Changing a minibinder against a four-helix bundle protein

The target is a four-helix bundle protein from a Patescibacteria bacterium, possibly one domain of a longer chain. The site is a helical surface that mixes charged and polar side chains with hydrophobic ones.

Target sequence: MKYHEHYSYQIGYKLSNIIWKIVKKWDYFSQDTIGKQLVRSIDAISSNIAEGWHRYYKKDKILFFNYSRSSFYESLDFINKAINRNLITKEESQIIQNLIREFPKSMNGLIKGTKENLKK

Starting sequence of the 94-residue minibinder: SDEEEDKKIDKAVLKTVAKAVKAVAKALKKGKKEKDPNKRAKSIVKTAKKAAATLMKATMKTKNEKLMDFVTDVISFFWDIIGETLYTVTFGNQ

The predicted pose of the binder on its target:
């Protein structure tokens, strides 16, 4: 299995694309403040999975997968703020919500698989 | 000896886990009393994030594979708490 085939990577990648399209609609002030931060943190979800996947040692893999988790929840906090500022529509929120619900389970599985299948 | 030092490290890691679990449990208990959902979420998430970061550092210190796997499970549990807390405050009131 390649890193981009894992469901956690696919969720992160989809979130990156959805957030990009949403933020592109915002006024310049929102893009330059919260938008910039959200795009950076959401892109880090998939980037950290790719990084961890290519690490040789079990500890390094788990470290980067936990960085992906940290970026995911940082993004969720920015999404909460964006919703409260009326920057994300109800329809957009529902799309994001489905992916957000699935990521923690998928990432838990990835980390569990890494723990159980690697000895080094 | 190297073996004696490794056991000392592992014992310190277990103490760190115990302290982290107690801190998160205390934050959850306080959160039940907090009526403002955003303030409750902020407090729980801050404590659990700090606890997870501390335990991540601890996993890098031990050579004991079973202890490392246990601590990783505790870290995942803390992230699950963070996730449910943030998910609820973000989507639960819509």
């Amino acid at each position: 299995m390649k890193y981009h085939e894992h469901y956690s990577y696919q969720i992160g990648y989809k979130l990156s694309n959805i957030i990009w399209k949403i933020v592109k609609k915002w006024d310049y002030f929102s893009q330059d403040t919260i938008g910039k931060q959200l795009v950076r943190s959401i892109d880090a979800i998939s980037s950290n999975i790719a990084e961890g996947w290519h690490r040789y040692y079990k500890k390094d893999k788990i470290l980067f997968f936990n960085y992906s988790r940290s970026s995911f929840y940082e993004s969720l906090d920015f999404i909460n703020k964006a919703i409260n500022r009326n920057l994300i529509t109800k329809e957009e929120s529902q799309i994001i919500q489905n992916l957000i619900r699935e990521f923690p389970k998928s990432m838990n599985g990835l980390i569990k698989g890494t723990k159980e299948n690697l000895k080094k | 000896s190297d073996e004696e030092e490794d056991k000392k490290i592992d014992k310190a890691v277990l103490k760190t886990v115990a302290k982290a679990v107690k801190a998160v449990a205390k934050a959850l208990k306080k959160g039940k009393k907090e009526k403002d959902p955003n303030k409750r979420a902020k407090s729980i998430v801050k404590t659990a994030k700090k606890a997870a970061a501390t335990l991540m550092k601890a996993t890098m210190k031990t050579k004991n594979e079973k202890l490392m796997d246990f601590v990783t499970d505790v870290i995942s549990f803390f992230w699950d708490i963070i996730g449910e807390t943030l998910y609820t405050v973000t989507f639960g009131n819509q």

The binder meets the target mainly through its third helix, helped by the second. All structures and changes in binding here are computed, with none measured. Each variant is made from the running best and compared with it, and changes are always in the binder.

1. Q: Ile82, on helix 3, rests against the target's Tyr73. What does Ile82Val do? A: Predicted binding is about the same, so the change is not kept. Valine still reaches the ring, suggesting that isoleucine's extra carbon adds little.

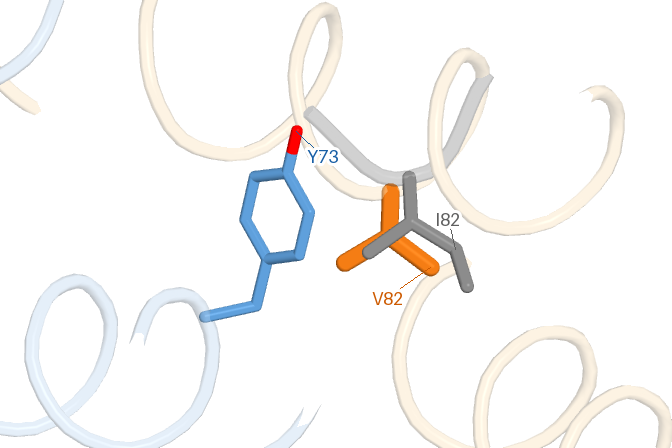
Ile82Val beside the target's Tyr73, with the old side chain gray, the new one orange and target residues blue. Dashes in these pictures mark polar contacts in a single prediction; the description keeps to bonds found in a majority of the models.

2. Q: Thr62, in a loop, hydrogen-bonds through its backbone to the target's Lys59. How does Thr62Tyr fare? A: It is predicted to impair binding and is dropped. The backbone bond survives, and the binder's Asp69 and Thr72 gain hydrogen bonds to the target's Lys115, but binder Met60 loses its hold on Lys59. The bulky ring may unsettle the end of helix 2.

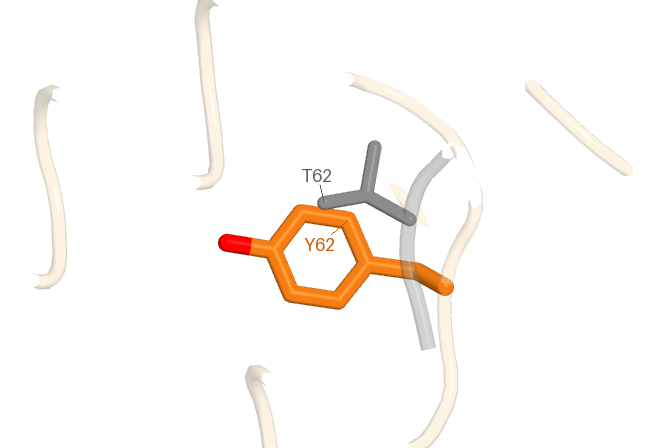
Thr62Tyr, with no target residue near enough to be drawn.

3. Q: Met56, on helix 2, lies against the target's Asn66. What follows from Met56Asp? A: Predicted binding is weaker, and methionine stays. Aspartate only grazes Asn66, and the binder's Met60 again lets go of the target's Lys59. A short, charged side chain probably cannot fill the space that a longer, nonpolar one does.

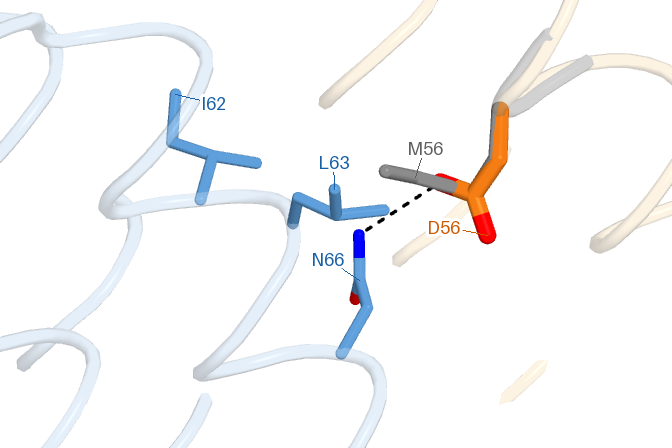
Met56Asp near the target's Ile62, Leu63 and Asn66.

4. Q: Ile75, on helix 3, makes only glancing contact with the target's Asn66 and Arg69. What is the effect of Ile75Thr? A: The change is predicted to improve binding and enters the running best. Threonine touches the same residues just as lightly, so the contacts do not explain the gain. A smaller, more polar group may simply suit these polar neighbors.

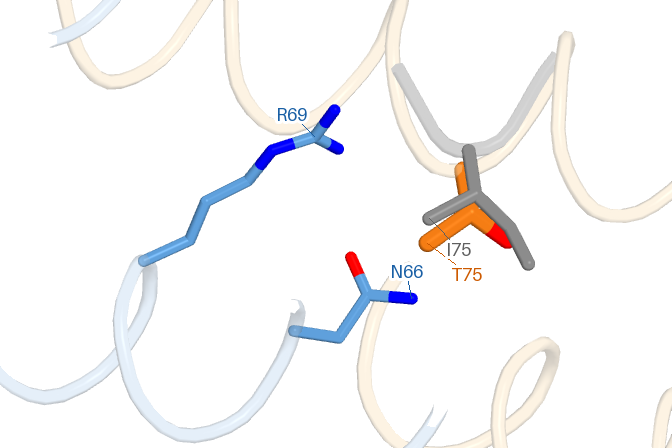
Ile75Thr beside the target's Asn66 and Arg69.

5. Q: On helix 3, Asp69 forms a salt bridge with the target's Lys58 and touches its Lys115, while Leu86 lies against its Tyr73 and Leu76. What about Asp69Ser + Leu86Lys? A: The pair is predicted to be tolerated, without advantage, and is not kept. Ser69 hydrogen-bonds to Lys115. Lys86 keeps Tyr73 and trades Leu76 for a salt bridge with the target's Asp77, while binder Thr90 loses a hydrogen bond to target Asn80. Gains and losses may cancel.

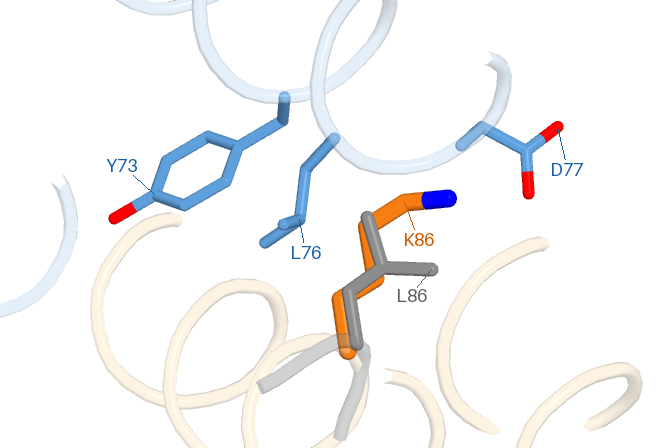
Leu86Lys with the target's Tyr73, Leu76 and Asp77.

6. Q: Asp80, on helix 3, hydrogen-bonds to the target's Asn108. What happens with Asp80Glu? A: Predicted binding is much weaker, so aspartate remains. Glutamate carries the same charge but loses the bond and hardly meets Asn108. Its extra methylene probably carries the carboxylate out of position.

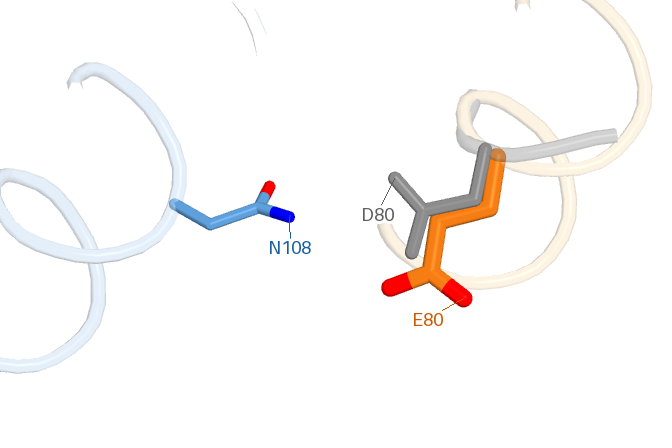
Asp80Glu next to the target's Asn108.

7. Q: On helix 3, Thr72 touches the target's Lys115, and Thr90 sits against its Leu76 and Asn80, hydrogen-bonding to the latter. How does Thr72Ile + Thr90Ile compare? A: Predicted binding holds level, and the running best stands. Ile72 adds contact with the target's Ile62, while Ile90 keeps both neighbors without the hydrogen bond. The binder's Asn38 now bonds to Asn80, but its Met56 leaves target Tyr67 and its Phe91 leaves Leu76. The new contacts may just offset the lost ones.

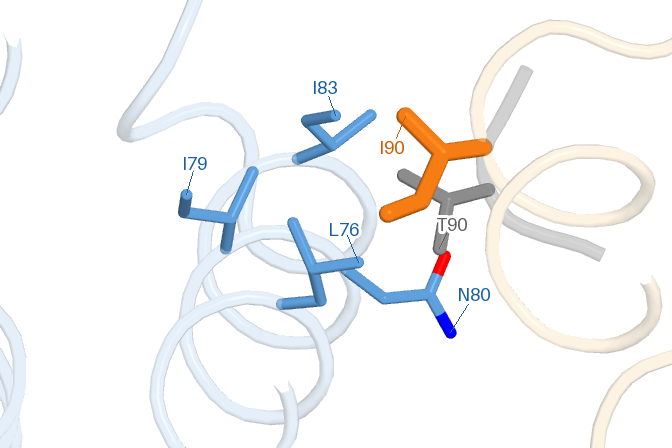
Thr90Ile among the target's Leu76, Ile79, Asn80 and Ile83.

8. Q: Met68, on helix 3, lies along the target's Lys58 and Lys59, and Thr90 meets its Leu76 and Asn80. What comes of Met68Gln + Thr90Val? A: Both together are predicted to be tolerated, though neither is carried forward. Gln68 only brushes Lys59, and Val90 touches Asn80 without a hydrogen bond. The binder's Thr62 also loses Lys59, and its Phe91 loses Leu76. These contacts seem to have some slack.

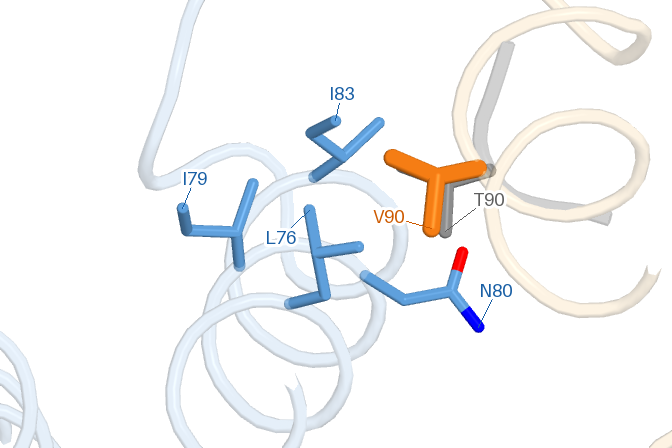
Thr90Val with the target's Leu76, Ile79, Asn80 and Ile83.

9. Q: Tyr87, on helix 3, covers the target's Gln97, Ile100 and Arg101 and hydrogen-bonds to Gln97 and Arg101. What does Tyr87Phe do? A: It makes no real difference to predicted binding, and tyrosine stays. Phenylalanine covers the same residues without the hydrogen bonds, so the ring probably matters more than the hydroxyl.

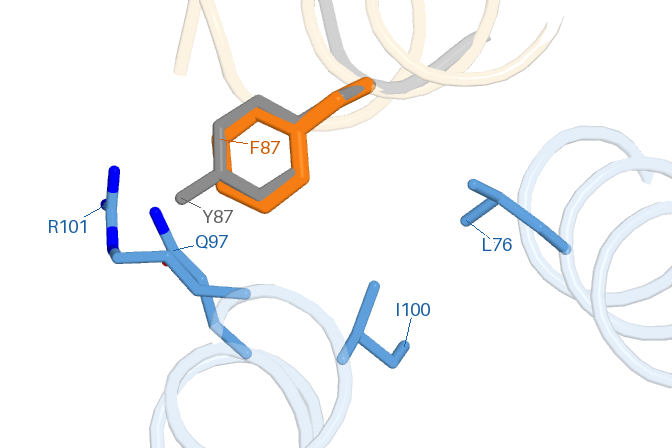
Tyr87Phe against the target's Leu76, Gln97, Ile100 and Arg101.

10. Q: Asp80 bonds to the target's Asn108, and Thr90 contacts its Leu76 and Asn80. How does Asp80Asn + Thr90Ser fare? A: The pair is predicted to be severely damaging and is discarded. The new asparagine scarcely reaches Asn108. Ser90 keeps the bond to target Asn80 but leaves Leu76, and binder Trp79 loses a hydrogen bond to target Asn66. Losing the Asn108 bond is a plausible cause, as with Asp80Glu, but serine may share the blame.

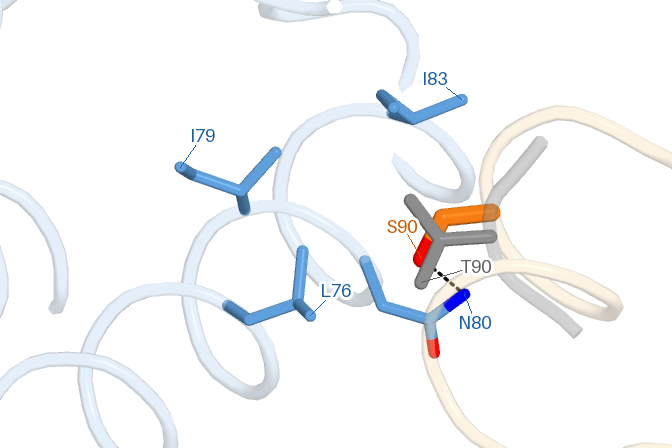
Thr90Ser near the target's Leu76, Ile79, Asn80 and Ile83.

11. Q: Asp69 meets the target's Lys58 and Lys115, while Ser76, also on helix 3, hydrogen-bonds to its Arg69. What is the result of Asp69Arg + Ser76Asp? A: Predicted binding is far weaker, and neither change is kept. Asp76 forms salt bridges with the target's Arg69 and Lys115, but the new arginine loses Lys58 and only skims Lys115. Binder Met60 also loses its backbone bond to target Lys59. A positive charge among lysines may be repelled, or Asp76 may be costly to bury; this variant cannot separate the two.

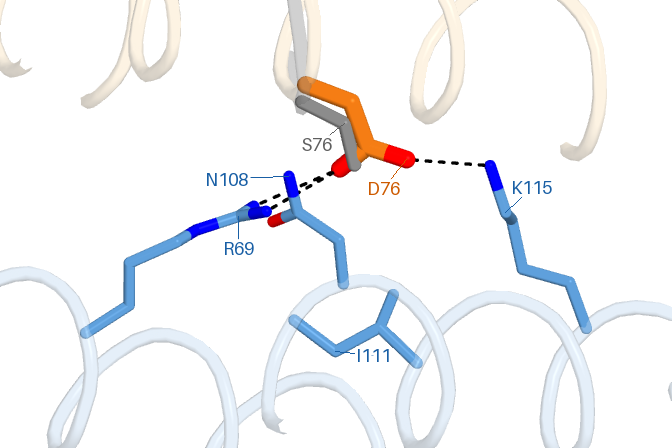
Ser76Asp with the target's Arg69, Asn108, Ile111 and Lys115.

12. Q: Met56 now touches the target's Asn66 and Tyr67, and the backbone of Thr62 bonds to its Lys59. What about Met56Leu + Thr62Ala? A: Predicted binding is stronger, and both changes join the running best. Leu56 adds contact with the target's Leu63, and Ala62 keeps the backbone bond. The binder's Glu84 gains a salt bridge to target Arg101, though some contacts elsewhere lapse. Closer hydrophobic contact or a less crowded loop could be responsible.

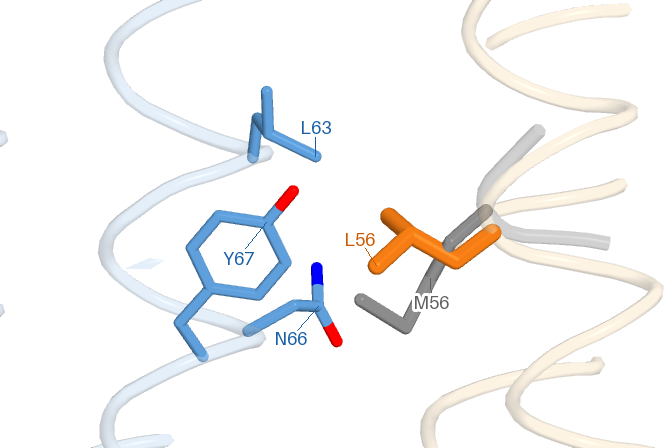
Met56Leu beside the target's Leu63, Asn66 and Tyr67.

13. Q: Leu86 rests on the target's Tyr73 and Leu76. How does Leu86Tyr compare? A: It is predicted to impair binding, so leucine remains. Tyrosine keeps both contacts and hydrogen-bonds to the target's Asp77, but binder Tyr87 loses target Ile100 and binder Thr90 loses Leu76. The rigid ring may push its neighbors off the hydrophobic patch, which the flexible lysine tried earlier could avoid.

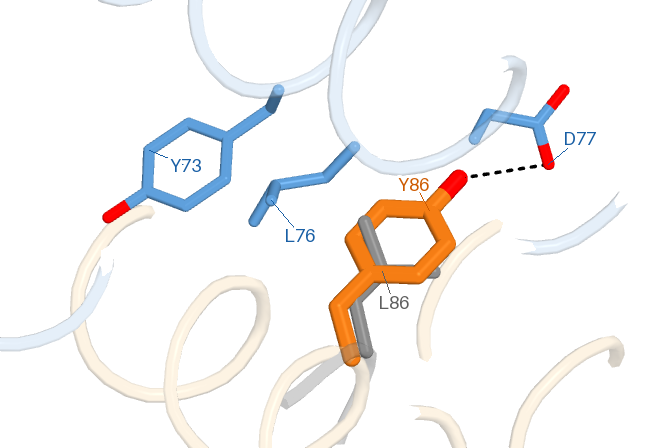
Leu86Tyr with the target's Tyr73, Leu76 and Asp77.

14. Q: In the running best, Asp69 touches the target's Lys115 but no longer pairs with its Lys58. What follows from Asp69Gly? A: The change is predicted to be advantageous and is carried forward. Glycine has little contact with Lys115, and the salt bridge from binder Glu84 to target Arg101 disappears. The contacts offer no clear explanation, especially as glycine usually destabilizes a helix.

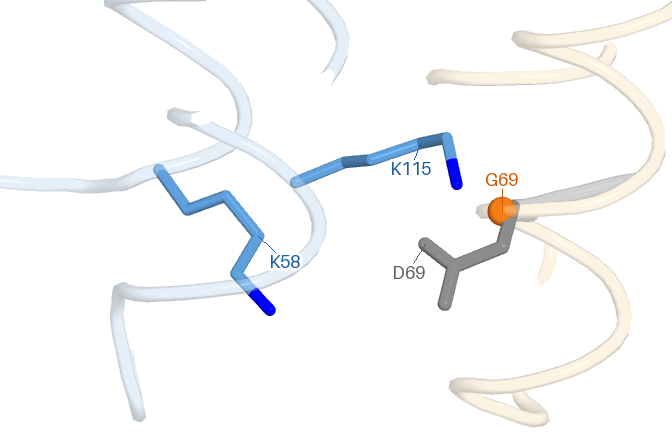
Asp69Gly near the target's Lys58 and Lys115.

15. Q: Thr72 lies against the target's Lys115. What does Thr72Ile do on its own? A: Predicted binding is essentially unchanged, and threonine stays. Isoleucine reaches the target's Ile62, while binder Met68 moves from that residue to target Lys59. One hydrophobic contact seems merely to replace another.

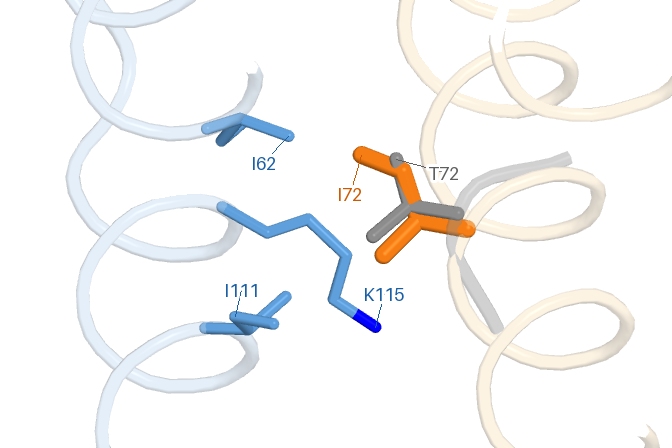
Thr72Ile among the target's Ile62, Ile111 and Lys115.

16. Q: Lys42, on helix 2, has no lasting contact with the target. What is the effect of Lys42Glu? A: The charge reversal is predicted to be neutral and is not kept. Glutamate makes no lasting contact either, so it probably sits too far away for its charge to matter.

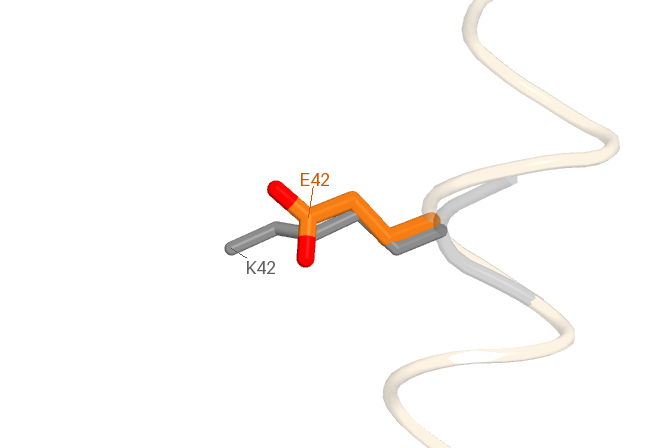
Lys42Glu, with no target residue close enough to show.

17. Q: Asn38, on helix 2, also lacks a consistent partner on the target. How does Asn38Val fare? A: Predicted binding stays about the same, as does the running best. Valine finds no partner, and binder Phe91 slips off target Leu76 at no evident cost. The position appears peripheral.

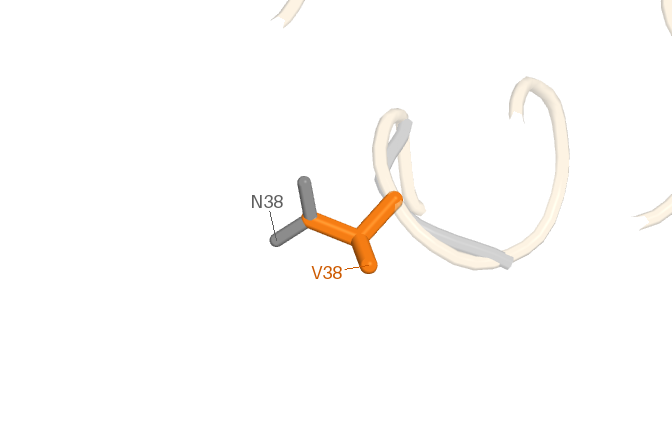
Asn38Val, with no target residue within drawing range.

18. Q: On helix 2, Lys49 makes no regular contact with the target, while Leu56 touches its Leu63 and Asn66. What comes of Lys49Arg + Leu56Met? A: The pair is predicted to be tolerated but brings no gain and is set aside. Arg49 grazes the target's Ser70, Tyr73 and Glu74, probably too lightly to help. Met56 exchanges Leu63 for the target's Tyr67, apparently an even trade.

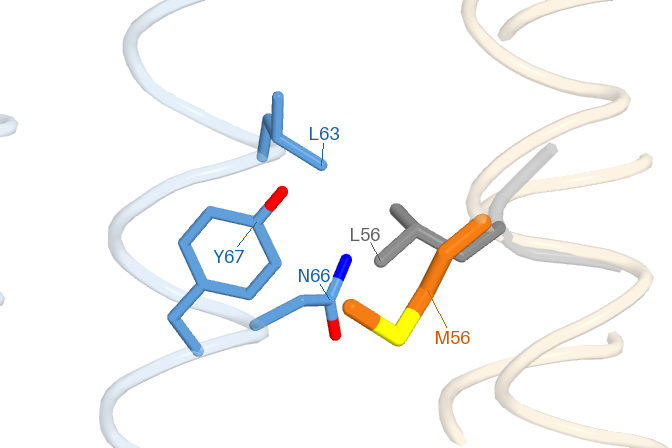
Leu56Met with the target's Leu63, Asn66 and Tyr67.

19. Q: With Leu56 against the target's Leu63 and Asn66, what does Leu56Met do alone? A: There is no appreciable shift in predicted binding, so leucine stays. Methionine again touches Asn66 and Tyr67. Either nonpolar side chain seems to serve, which hints that Thr62Ala contributed to the gain in variant 12, although it is never tested alone.

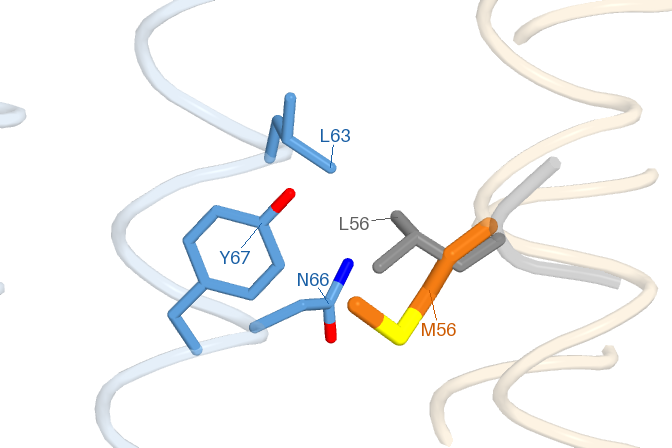
Leu56Met as a single change, beside the target's Leu63, Asn66 and Tyr67.

The best design overall carries Met56Leu + Thr62Ala + Asp69Gly + Ile75Thr. Its predicted binding is much stronger than that of the starting design, and its interface is modelled with confidence.

Final sequence: SDEEEDKKIDKAVLKTVAKAVKAVAKALKKGKKEKDPNKRAKSIVKTAKKAAATLLKATMKAKNEKLMGFVTDVTSFFWDIIGETLYTVTFGNQ

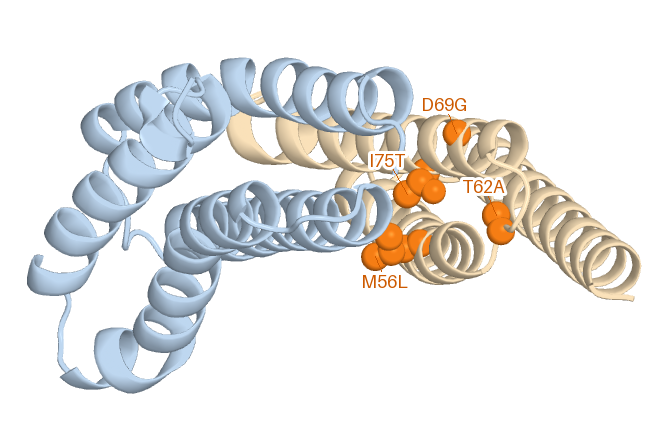
The final complex, with the target pale blue, the binder pale orange and side chains that differ from the start as orange spheres.

What does this target want from a binder? The predictions favor a long helix with hydrophobic side chains over the target's Tyr73, Leu76 and Ile100. The binder's Trp79, Ile82 and Leu86 meet Tyr73, and its Tyr87, Thr90 and Phe91 continue along the patch. Valine serves at binder position 82 and phenylalanine at 87. Position 90 accepts isoleucine or valine, at least in paired changes. Trp79 and Phe91 are never varied, so their importance is inferred from contacts alone.

Among polar contacts, the predictions most clearly favor binder Asp80, bonded to target Asn108. The model also retains binder Ser76 on target Arg69, and the untested salt bridges from binder Glu65 and Asp73 to target Lys58 and Lys115. Elsewhere in the binder, the favored choices are leucine or methionine at 56, a small residue at 62, glycine at 69 and threonine at 75.

The predictions argue against aspartate at binder position 56, tyrosine at 62 or 86, glutamate at 80, and the pairs Asp80Asn + Thr90Ser and Asp69Arg + Ser76Asp. They favor preserving the fit of neighboring residues over adding a hydrogen bond or salt bridge at its expense.